# Fitting a nanobody to the edge of a glutaredoxin

An exposed protein strand poses a double chemical problem. Its backbone offers hydrogen bonds that demand precise alignment, while the side chains around it mix greasy surfaces with charges that are costly to take out of water. Our target, a glutaredoxin from Bacillales, presents such a strand beside a helical stretch. All structures and binding outcomes here are computed, not measured.

Target sequence: MASEESKRLQSDHIEMILYGRPGCHLCDDVEEHIRRLAEEFPITYKVVDITLDMRLEEKYMFTIPVVEINGLEAFVSVDSVVTEEELRLYLQEKMGKCE

Starting nanobody sequence: EVQLVESGGGLVQPGGSLRLSCAASGFTFSYYAMSWVRQAPGKGLEWIGRIYSSGSTSYNPSLKSLVTISRDNSKNTLYLQMNSLRAEDTATYYCARNSAVWPGGGDPDLDGLKYWGQGTTVTVSS

Predicted structure:
């Protein structure tokens, strides 16, 4: 199990992964949310194009955009897509718990 | 270990055609999109195109009329057919396996290429 110090260090830096595909306008919207929030929070992020790997496409094709935050699938898109404010509130809660 | 080996380069006259091959090993070839990239002497990398596991393709618009990418999953081989070659097509040609992930803000065509071959040189000259 990770130590409390390891959890705090991970919470001081936010790593996001956005799973999507080319031509997915909702995915583009979520990437823009992340870019704007990176101006407010210590975020680095990666983009995953699920079409480049058959196993990723099979796993995610019906739920993109998916946002993974610090190793957890925090948002999936079954009925709705995460908004910038929903992301902000999530990050504020996680950052408030770091200290 | 992932290995990619290009072949088929050489000297070709202007207007000619050439087919390059890329032999893949060390991974399940049929699962991954594959790309071709070239680098002319003294120039930067230029992405040519990619082929998906489905066989669908995507091309650099400036090169679309010159090239055709194909694959044979039963032979673990990627191909690049080039036609109507000109001197400006002189370059080292690389095959690369697409990684599905790249840094945010990066170039999806180049920053997602993690495993590369050593390249094969094409010279277009009279």
């Amino acid at each position: 199990m990770a130590s409390e110090e390891s959890k705090r260090l991970q919470s001081d830096h936010i790593e996001m992964i956005l799973y999507g595909r080319p031509g997915c306008h909702l995915c583009d919207d979520v990437e823009e949310h992340i870019r704007r929030l990176a101006e407010e929070f210590p975020i680095t992020y990666k983009v995953v194009d699920i079409t480049l790997d058959m196993r990723l496409e099979e796993k995610y094709m019906f739920t993109i955009p998916v946002v993974e935050i610090n190793g957890l699938e925090a948002f999936v898109s079954v009925d709705s897509v995460v908004t910038e404010e929903e992301l902000r509130l999530y990050l504020q809660e996680k950052m408030g718990k770091c200290e | 270990e992932v290995q990619l080996v290009e072949s088929g380069g050489g000297l070709v006259q202007p207007g000619g055609s050439l087919r390059l091959s890329c032999a893949a090993s060390g991974f399940t070839f049929s699962y991954y999109a594959m790309s071709w990239v070239r680098q002319a002497p003294g120039k930067g990398l230029e992405w040519i195109g990619r082929i998906y596991s489905s066989g669908s393709t995507s091309y650099n618009p400036s090169l679309k009329s010159l090239v055709t990418i194909s694959r044979d999953n039963s032979k673990n081989t990627l191909y690049l057919q080039m036609n109507s070659l000109r001197a400006e097509d002189t370059a080292t040609y690389y095959c690369a396996r697409n990684s599905a992930v790249w840094p945010g803000g990066g170039d999806p065509d180049l920053d997602g290429l993690k495993y590369w071959g050593q390249g094969t040189t094409v010279t277009v000259s009279s």

Residues are numbered sequentially along each chain, not by an antibody scheme. The nanobody's binding loops are CDR1, CDR2 and CDR3. In the starting model, CDR3 residues Ala100, Trp102 and Gly104 form backbone hydrogen bonds with target Asp49, Val47 and Tyr45, respectively. In CDR1, Tyr31 and Ala33 do likewise with target Met54 and Leu52.

Every change is made in the binder. Each candidate is built from the running best, initially the starting design, and compared with it.

## The strand and its neighbouring helix

Up, down, or flat: binding after changing alanine 100 to arginine?

Prediction: sharply down. Ala100 bonds to the backbone of target Asp49, but the arginine variant has no reliable docking position. A nearby acid may look inviting, yet there is probably too little room for so long a side chain.

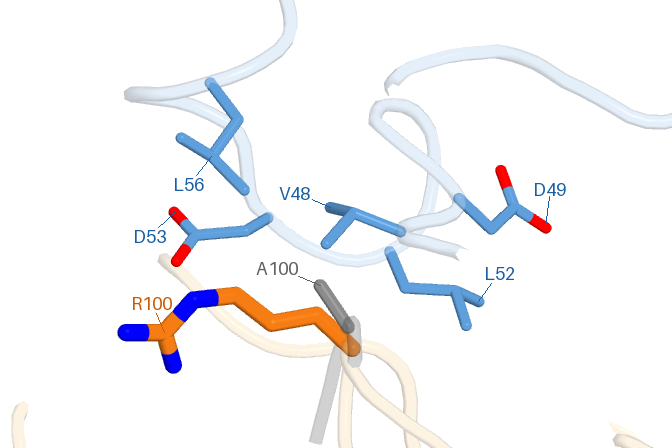
Alanine 100 to arginine, with the old side chain gray, the new one orange, and target Val48, Asp49, Leu52, Asp53 and Leu56 blue. Each close-up shows one of several predicted models, with close polar atoms joined by dashes; the description keeps to bonds found in a majority of the models.

With valine 101 changed to phenylalanine, is binding tightened or loosened?

Prediction: loosened, by the look of it. Val101 in CDR3 rests against target Lys46 and Val48. With phenylalanine the binder's placement becomes uncertain, perhaps because a rigid ring fits this surface poorly.

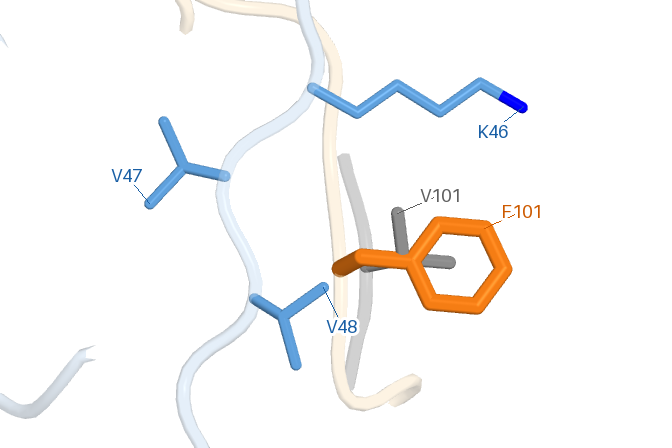
Valine 101 to phenylalanine, beside target Lys46, Val47 and Val48.

If we change arginine 50 to tyrosine, do we lose affinity?

Prediction: yes, affinity falls. Arg50 in CDR2 only grazes target Leu52, yet the variant yields no trustworthy complex. So slight a contact does not explain the loss.

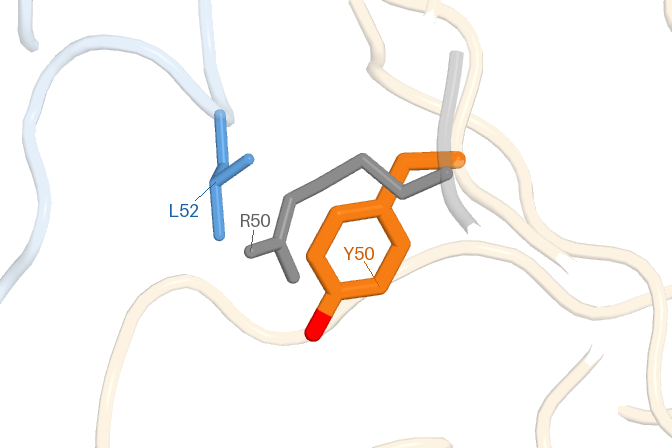
Arginine 50 to tyrosine, near target Leu52.

Is binding preserved after changing tyrosine 31 to alanine and serine 99 to arginine?

Prediction: no, it is reduced. Tyr31 lies against target Met54 and Arg55, while Ser99 in CDR3 brushes target Leu52. The variant cannot be placed with confidence, and either the lost ring or the added bulk and charge could be responsible.

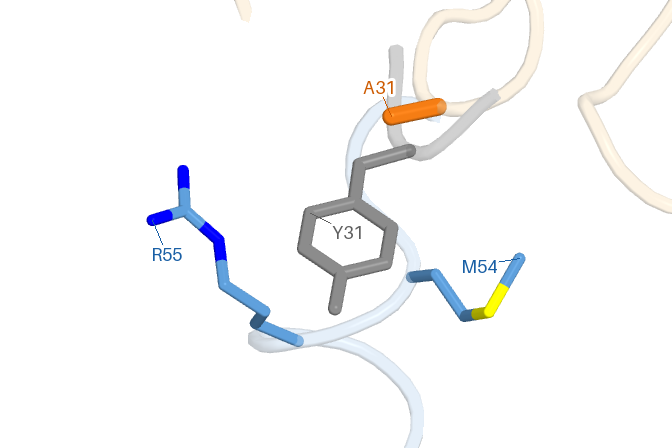
Tyrosine 31 to alanine, beside target Met54 and Arg55.

What is the expected outcome of changing alanine 100 to valine and proline 103 to glycine?

Prediction: probably diminished binding, with no settled docking position. Valine may crowd the backbone bond to target Asp49. Glycine may slacken CDR3 where proline lightly meets target Tyr45 and Lys46.

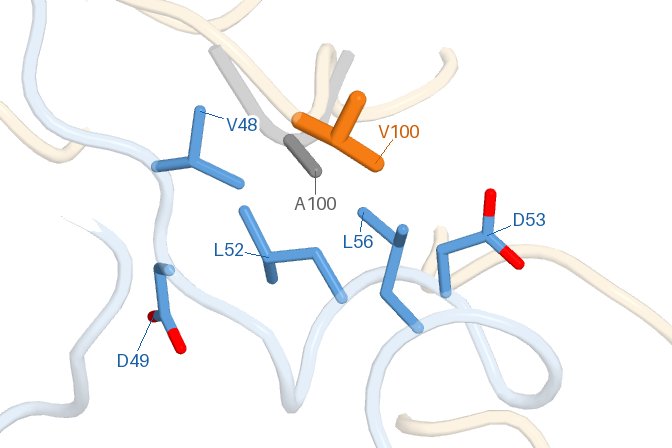
Alanine 100 to valine, with target Val48, Asp49, Leu52, Asp53 and Leu56.

Up, down, or flat: binding after changing proline 103 to arginine?

Prediction: down. Proline has little contact with target Tyr45 and Lys46, and arginine's contacts cannot be read reliably. Since proline restricts its own backbone, its contribution may be to shape the loop.

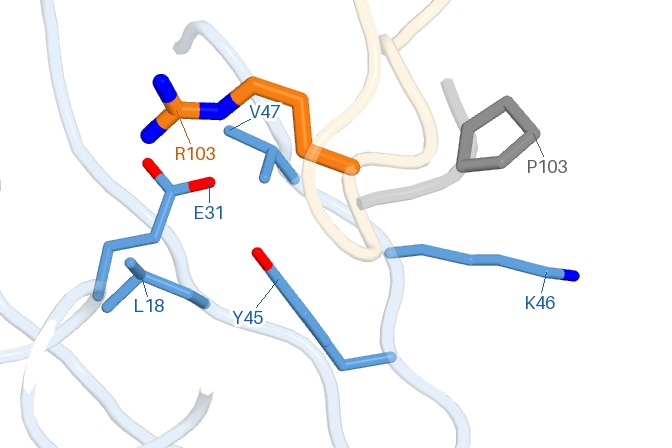
Proline 103 to arginine, laid onto the earlier design's pose, with target Leu18, Glu31, Tyr45, Lys46 and Val47.

With alanine 33 changed to leucine, is binding tightened or loosened?

Prediction: loosened, it appears. Ala33 both nestles against target Leu52 and bonds to its backbone. Leucine leaves the complex ill defined, suggesting that a larger side chain holds the backbones apart.

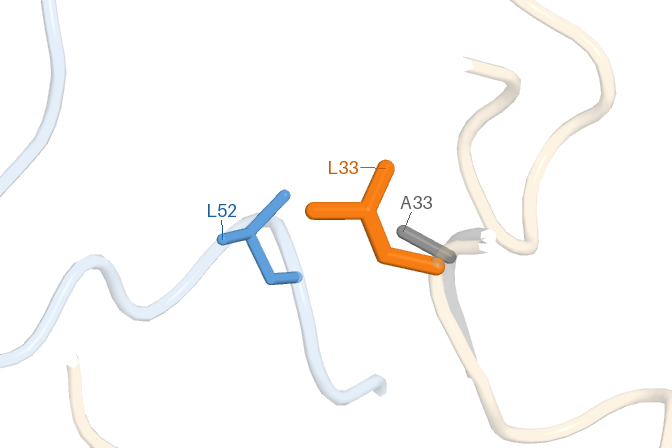
Alanine 33 to leucine, laid onto the earlier design's pose, beside target Leu52.

If we change alanine 100 to glutamine and tryptophan 102 to isoleucine, do we lose affinity?

Prediction: yes, affinity falls. Both original residues bond to the target strand, and the tryptophan also covers target Val47 and Asp49. No dependable complex emerges, and the two effects cannot be separated.

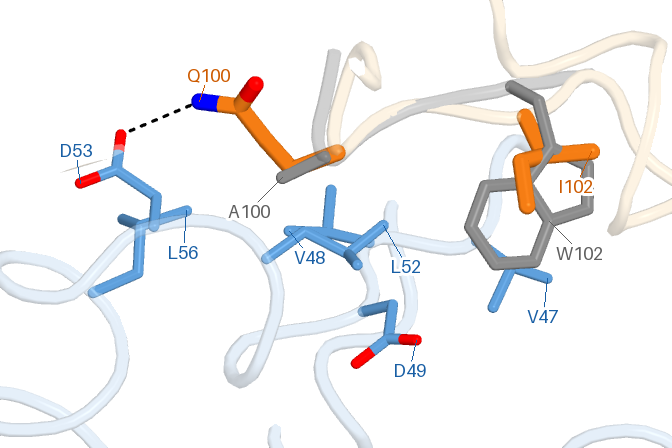
Alanine 100 to glutamine and tryptophan 102 to isoleucine, with target residues including Val47, Val48 and Asp49.

Is binding preserved after changing alanine 100 to glycine?

Prediction: no, it is reduced. Glycine could in principle keep the backbone bond to target Asp49, but the docking becomes doubtful. Smallness alone seems insufficient: alanine's methyl group may steady the backbone while taking little space.

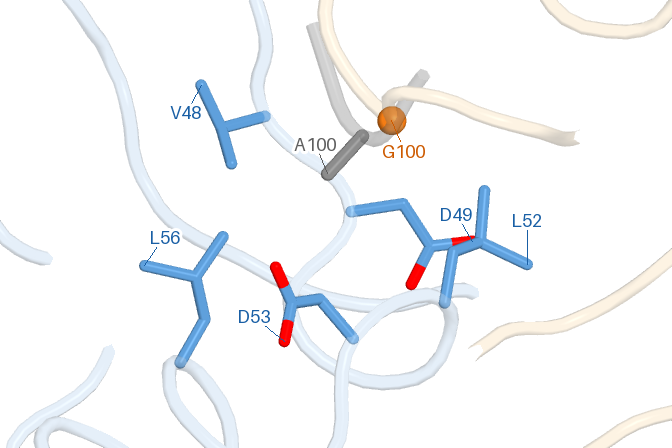
Alanine 100 to glycine, with target Val48, Asp49, Leu52, Asp53 and Leu56.

What should we expect from changing glycine 105 to leucine?

Prediction: probably diminished binding. Gly105 in CDR3 skims target Glu31 and Tyr45, whereas the leucine variant finds no convincing fit. The loop may need a bend that glycine adopts more easily.

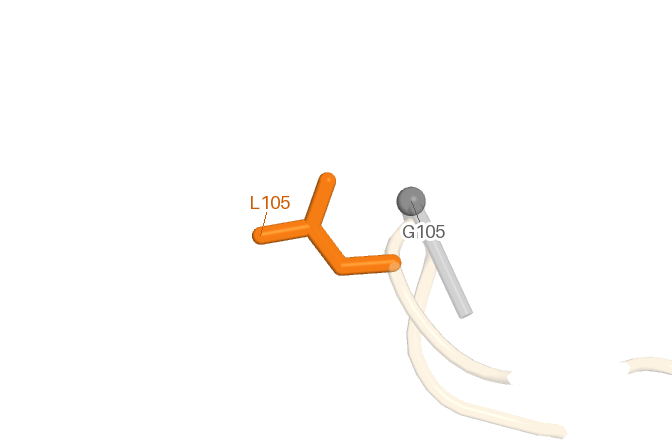
Glycine 105 to leucine, with no target residue close enough to draw.

Up, down, or flat: binding after changing tyrosine 31 to alanine and serine 99 to tyrosine?

Prediction: down. One ring leaves target Met54 and Arg55, and another replaces a small residue near target Leu52. The resulting arrangement is uncertain. Both candidates lacking Tyr31 fare worse, but neither tests its removal alone.

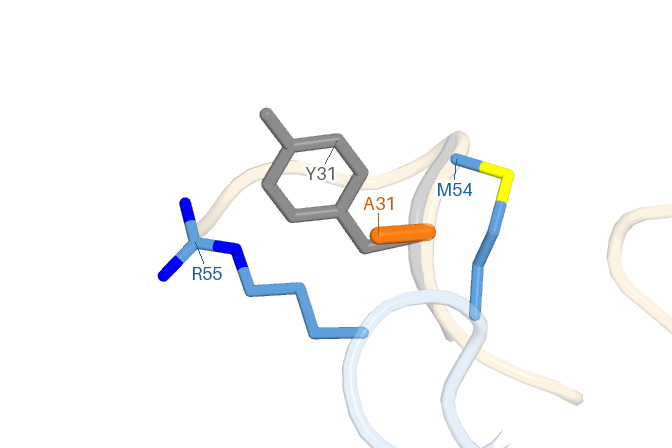
Tyrosine 31 to alanine, with target Met54 and Arg55.

With alanine 33 changed to valine and proline 103 to glutamate, is binding tightened or loosened?

Prediction: loosened, by the look of it, with no clear binding geometry. Valine may crowd target Leu52, while glutamate removes proline's constraint near target Tyr45 and Lys46. The starting design remains the running best.

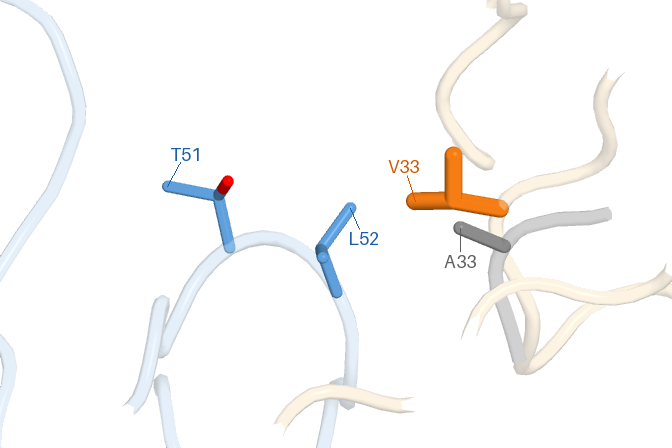
Alanine 33 to valine, beside target Thr51 and Leu52.

## The strand's side chains and nearby charges

If we change valine 101 to methionine, do we lose affinity?

Prediction: no, we gain it. Methionine keeps valine's contacts with target Lys46 and Val48 and also reaches target Ile17. Its slender, flexible chain plausibly extends where valine is too short and phenylalanine too rigid. This candidate becomes the running best.

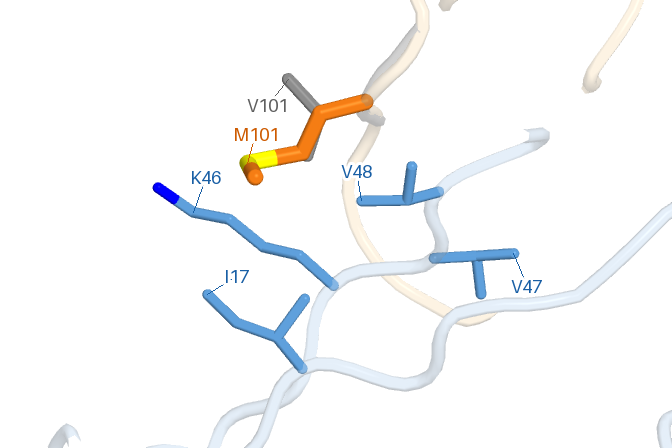
Valine 101 to methionine, with target Ile17, Lys46, Val47 and Val48.

Is binding preserved after changing tyrosine 32 to lysine and tryptophan 102 to arginine?

Prediction: preserved and improved. Tyr32 in CDR1 leans on target Asp53 and hydrogen bonds to target Arg55. Lysine gives up that bond but stays against Asp53 and forms a salt bridge, a pairing of opposite charges, with it.

Arg102 keeps the backbone bond and packing with target Val47, though it loses tryptophan's contact with target Asp49. The salt bridge is an attractive explanation, but neither change is isolated. Both are carried forward alongside Met101.

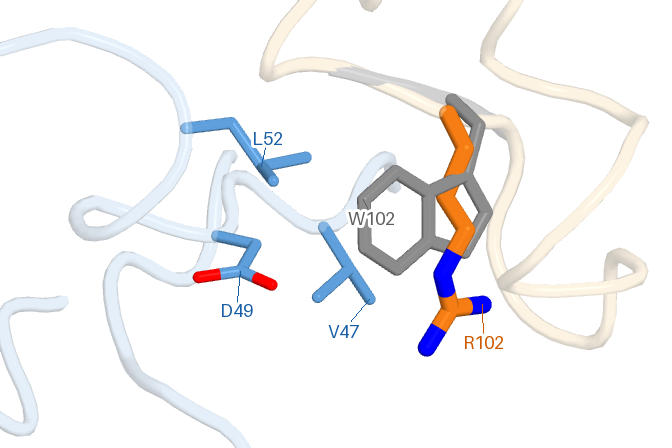
Tryptophan 102 to arginine, with target Val47, Asp49 and Leu52.

What is the expected outcome of changing methionine 101 to isoleucine and glycine 106 to tyrosine?

Prediction: probably greatly diminished binding. Isoleucine retains target Lys46 and Val48 but loses Ile17. Binder position 106 has no lasting target contact either way, though tyrosine could distort CDR3. A new salt bridge between binder Arg102 and target Glu31 does not compensate.

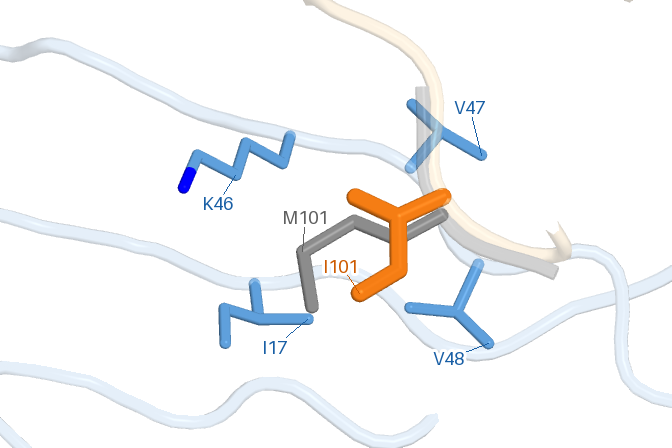
Methionine 101 to isoleucine, with target Ile17, Lys46, Val47 and Val48.

Up, down, or flat: binding after changing glycine 105 to alanine?

Prediction: down. Alanine keeps a faint contact with target Tyr45 and loses the one with target Glu31. Because leucine also fares worse here, a need for glycine's backbone freedom is a reasonable inference.

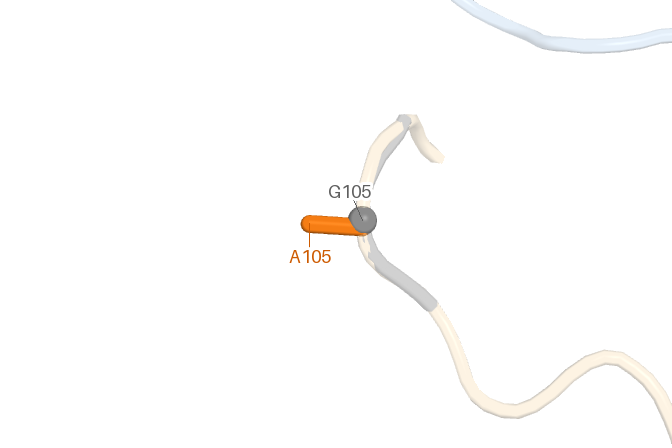
Glycine 105 to alanine, with no target residue close enough to draw.

## The helical patch and the base of CDR3

With lysine 32 changed to tyrosine and asparagine 98 to isoleucine, is binding tightened or loosened?

Prediction: greatly loosened, by the look of it. Tyrosine still touches target Asp53 but cannot form the salt bridge. Isoleucine, like asparagine, sits against target Leu52. The lost charge pair may matter, as may a branched, nonpolar residue at the start of CDR3.

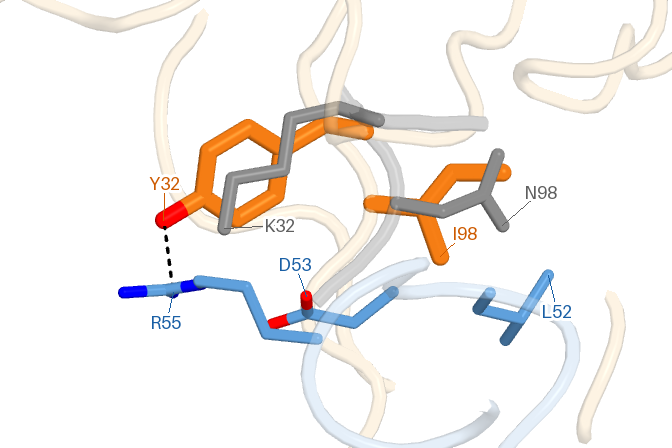
Lysine 32 to tyrosine and asparagine 98 to isoleucine, with target Leu52, Asp53 and Arg55.

If we change alanine 100 to methionine, do we lose affinity?

Prediction: yes, affinity falls steeply. The backbone bond to target Asp49 disappears, and methionine gains no stable contact in return. Binder Tyr52 in CDR2 also loses its packing against target Leu52, suggesting that bulk here displaces more than one loop.

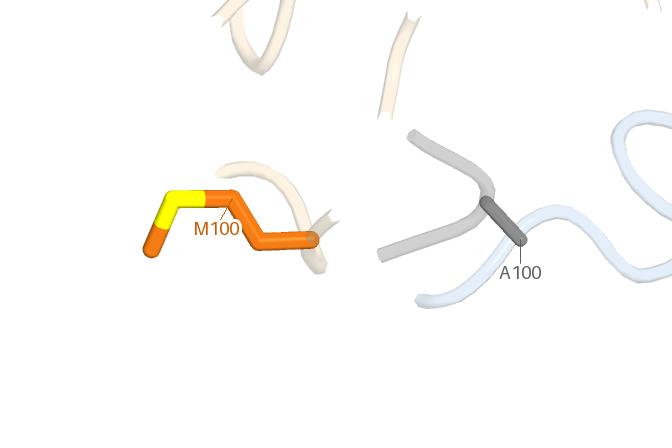
Alanine 100 to methionine, with the old binder laid onto the new pose and no target residue close enough to draw.

Is binding preserved after changing lysine 114 to aspartate?

Prediction: preserved and improved. Neither residue at this CDR3 position makes a persistent target contact, so contacts do not explain the gain. Reversing the charge might influence the loop's shape. The change is kept.

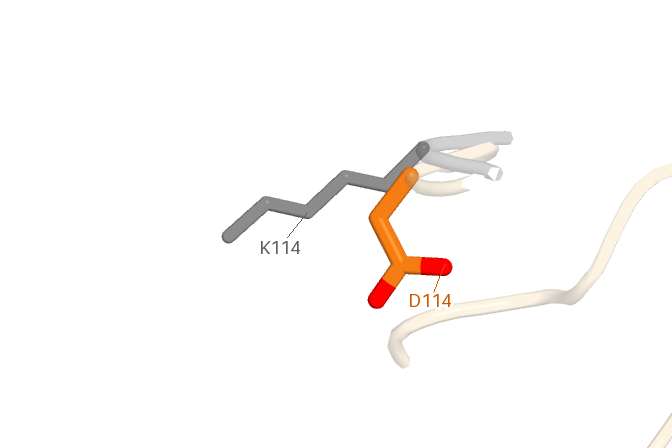
Lysine 114 to aspartate, with no target residue close enough to draw.

## The interface as a whole

The best design overall combines tyrosine 32 to lysine, valine 101 to methionine, tryptophan 102 to arginine and lysine 114 to aspartate. Its interface is modelled with confidence, and its predicted binding is far better than that of the start.

Its sequence: EVQLVESGGGLVQPGGSLRLSCAASGFTFSYKAMSWVRQAPGKGLEWIGRIYSSGSTSYNPSLKSLVTISRDNSKNTLYLQMNSLRAEDTATYYCARNSAMRPGGGDPDLDGLDYWGQGTTVTVSS

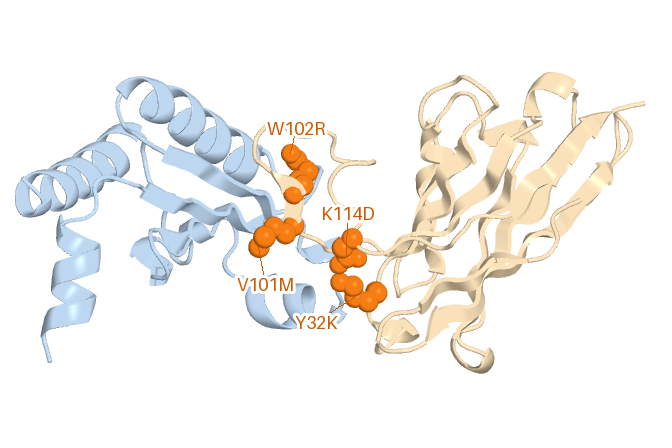
The whole final complex, with the target pale blue, the binder pale orange and the side chains that differ from the start as orange spheres.

The predictions favor a binder that meets this target backbone to backbone, with positions 100, 102 and 104 along the strand and positions 31 and 33 at the helical stretch. Binder Ala33, Tyr52 and Asn98 gather around target Leu52, while binder Tyr31 rests on target Met54.

On that framework, they favor alanine at binder positions 33 and 100, and a long, flexible, nonpolar side chain at 101 to reach target Ile17. Binder Lys32, facing target Asp53, and binder Arg102 are favored as a pair, and Asp114 is favored without a steady contact. They argue against adding bulk at 33 or 100, trimming 100 to glycine, placing a ring at 50 or 101, and replacing the binder's Pro103 or Gly105, which probably help shape the loop.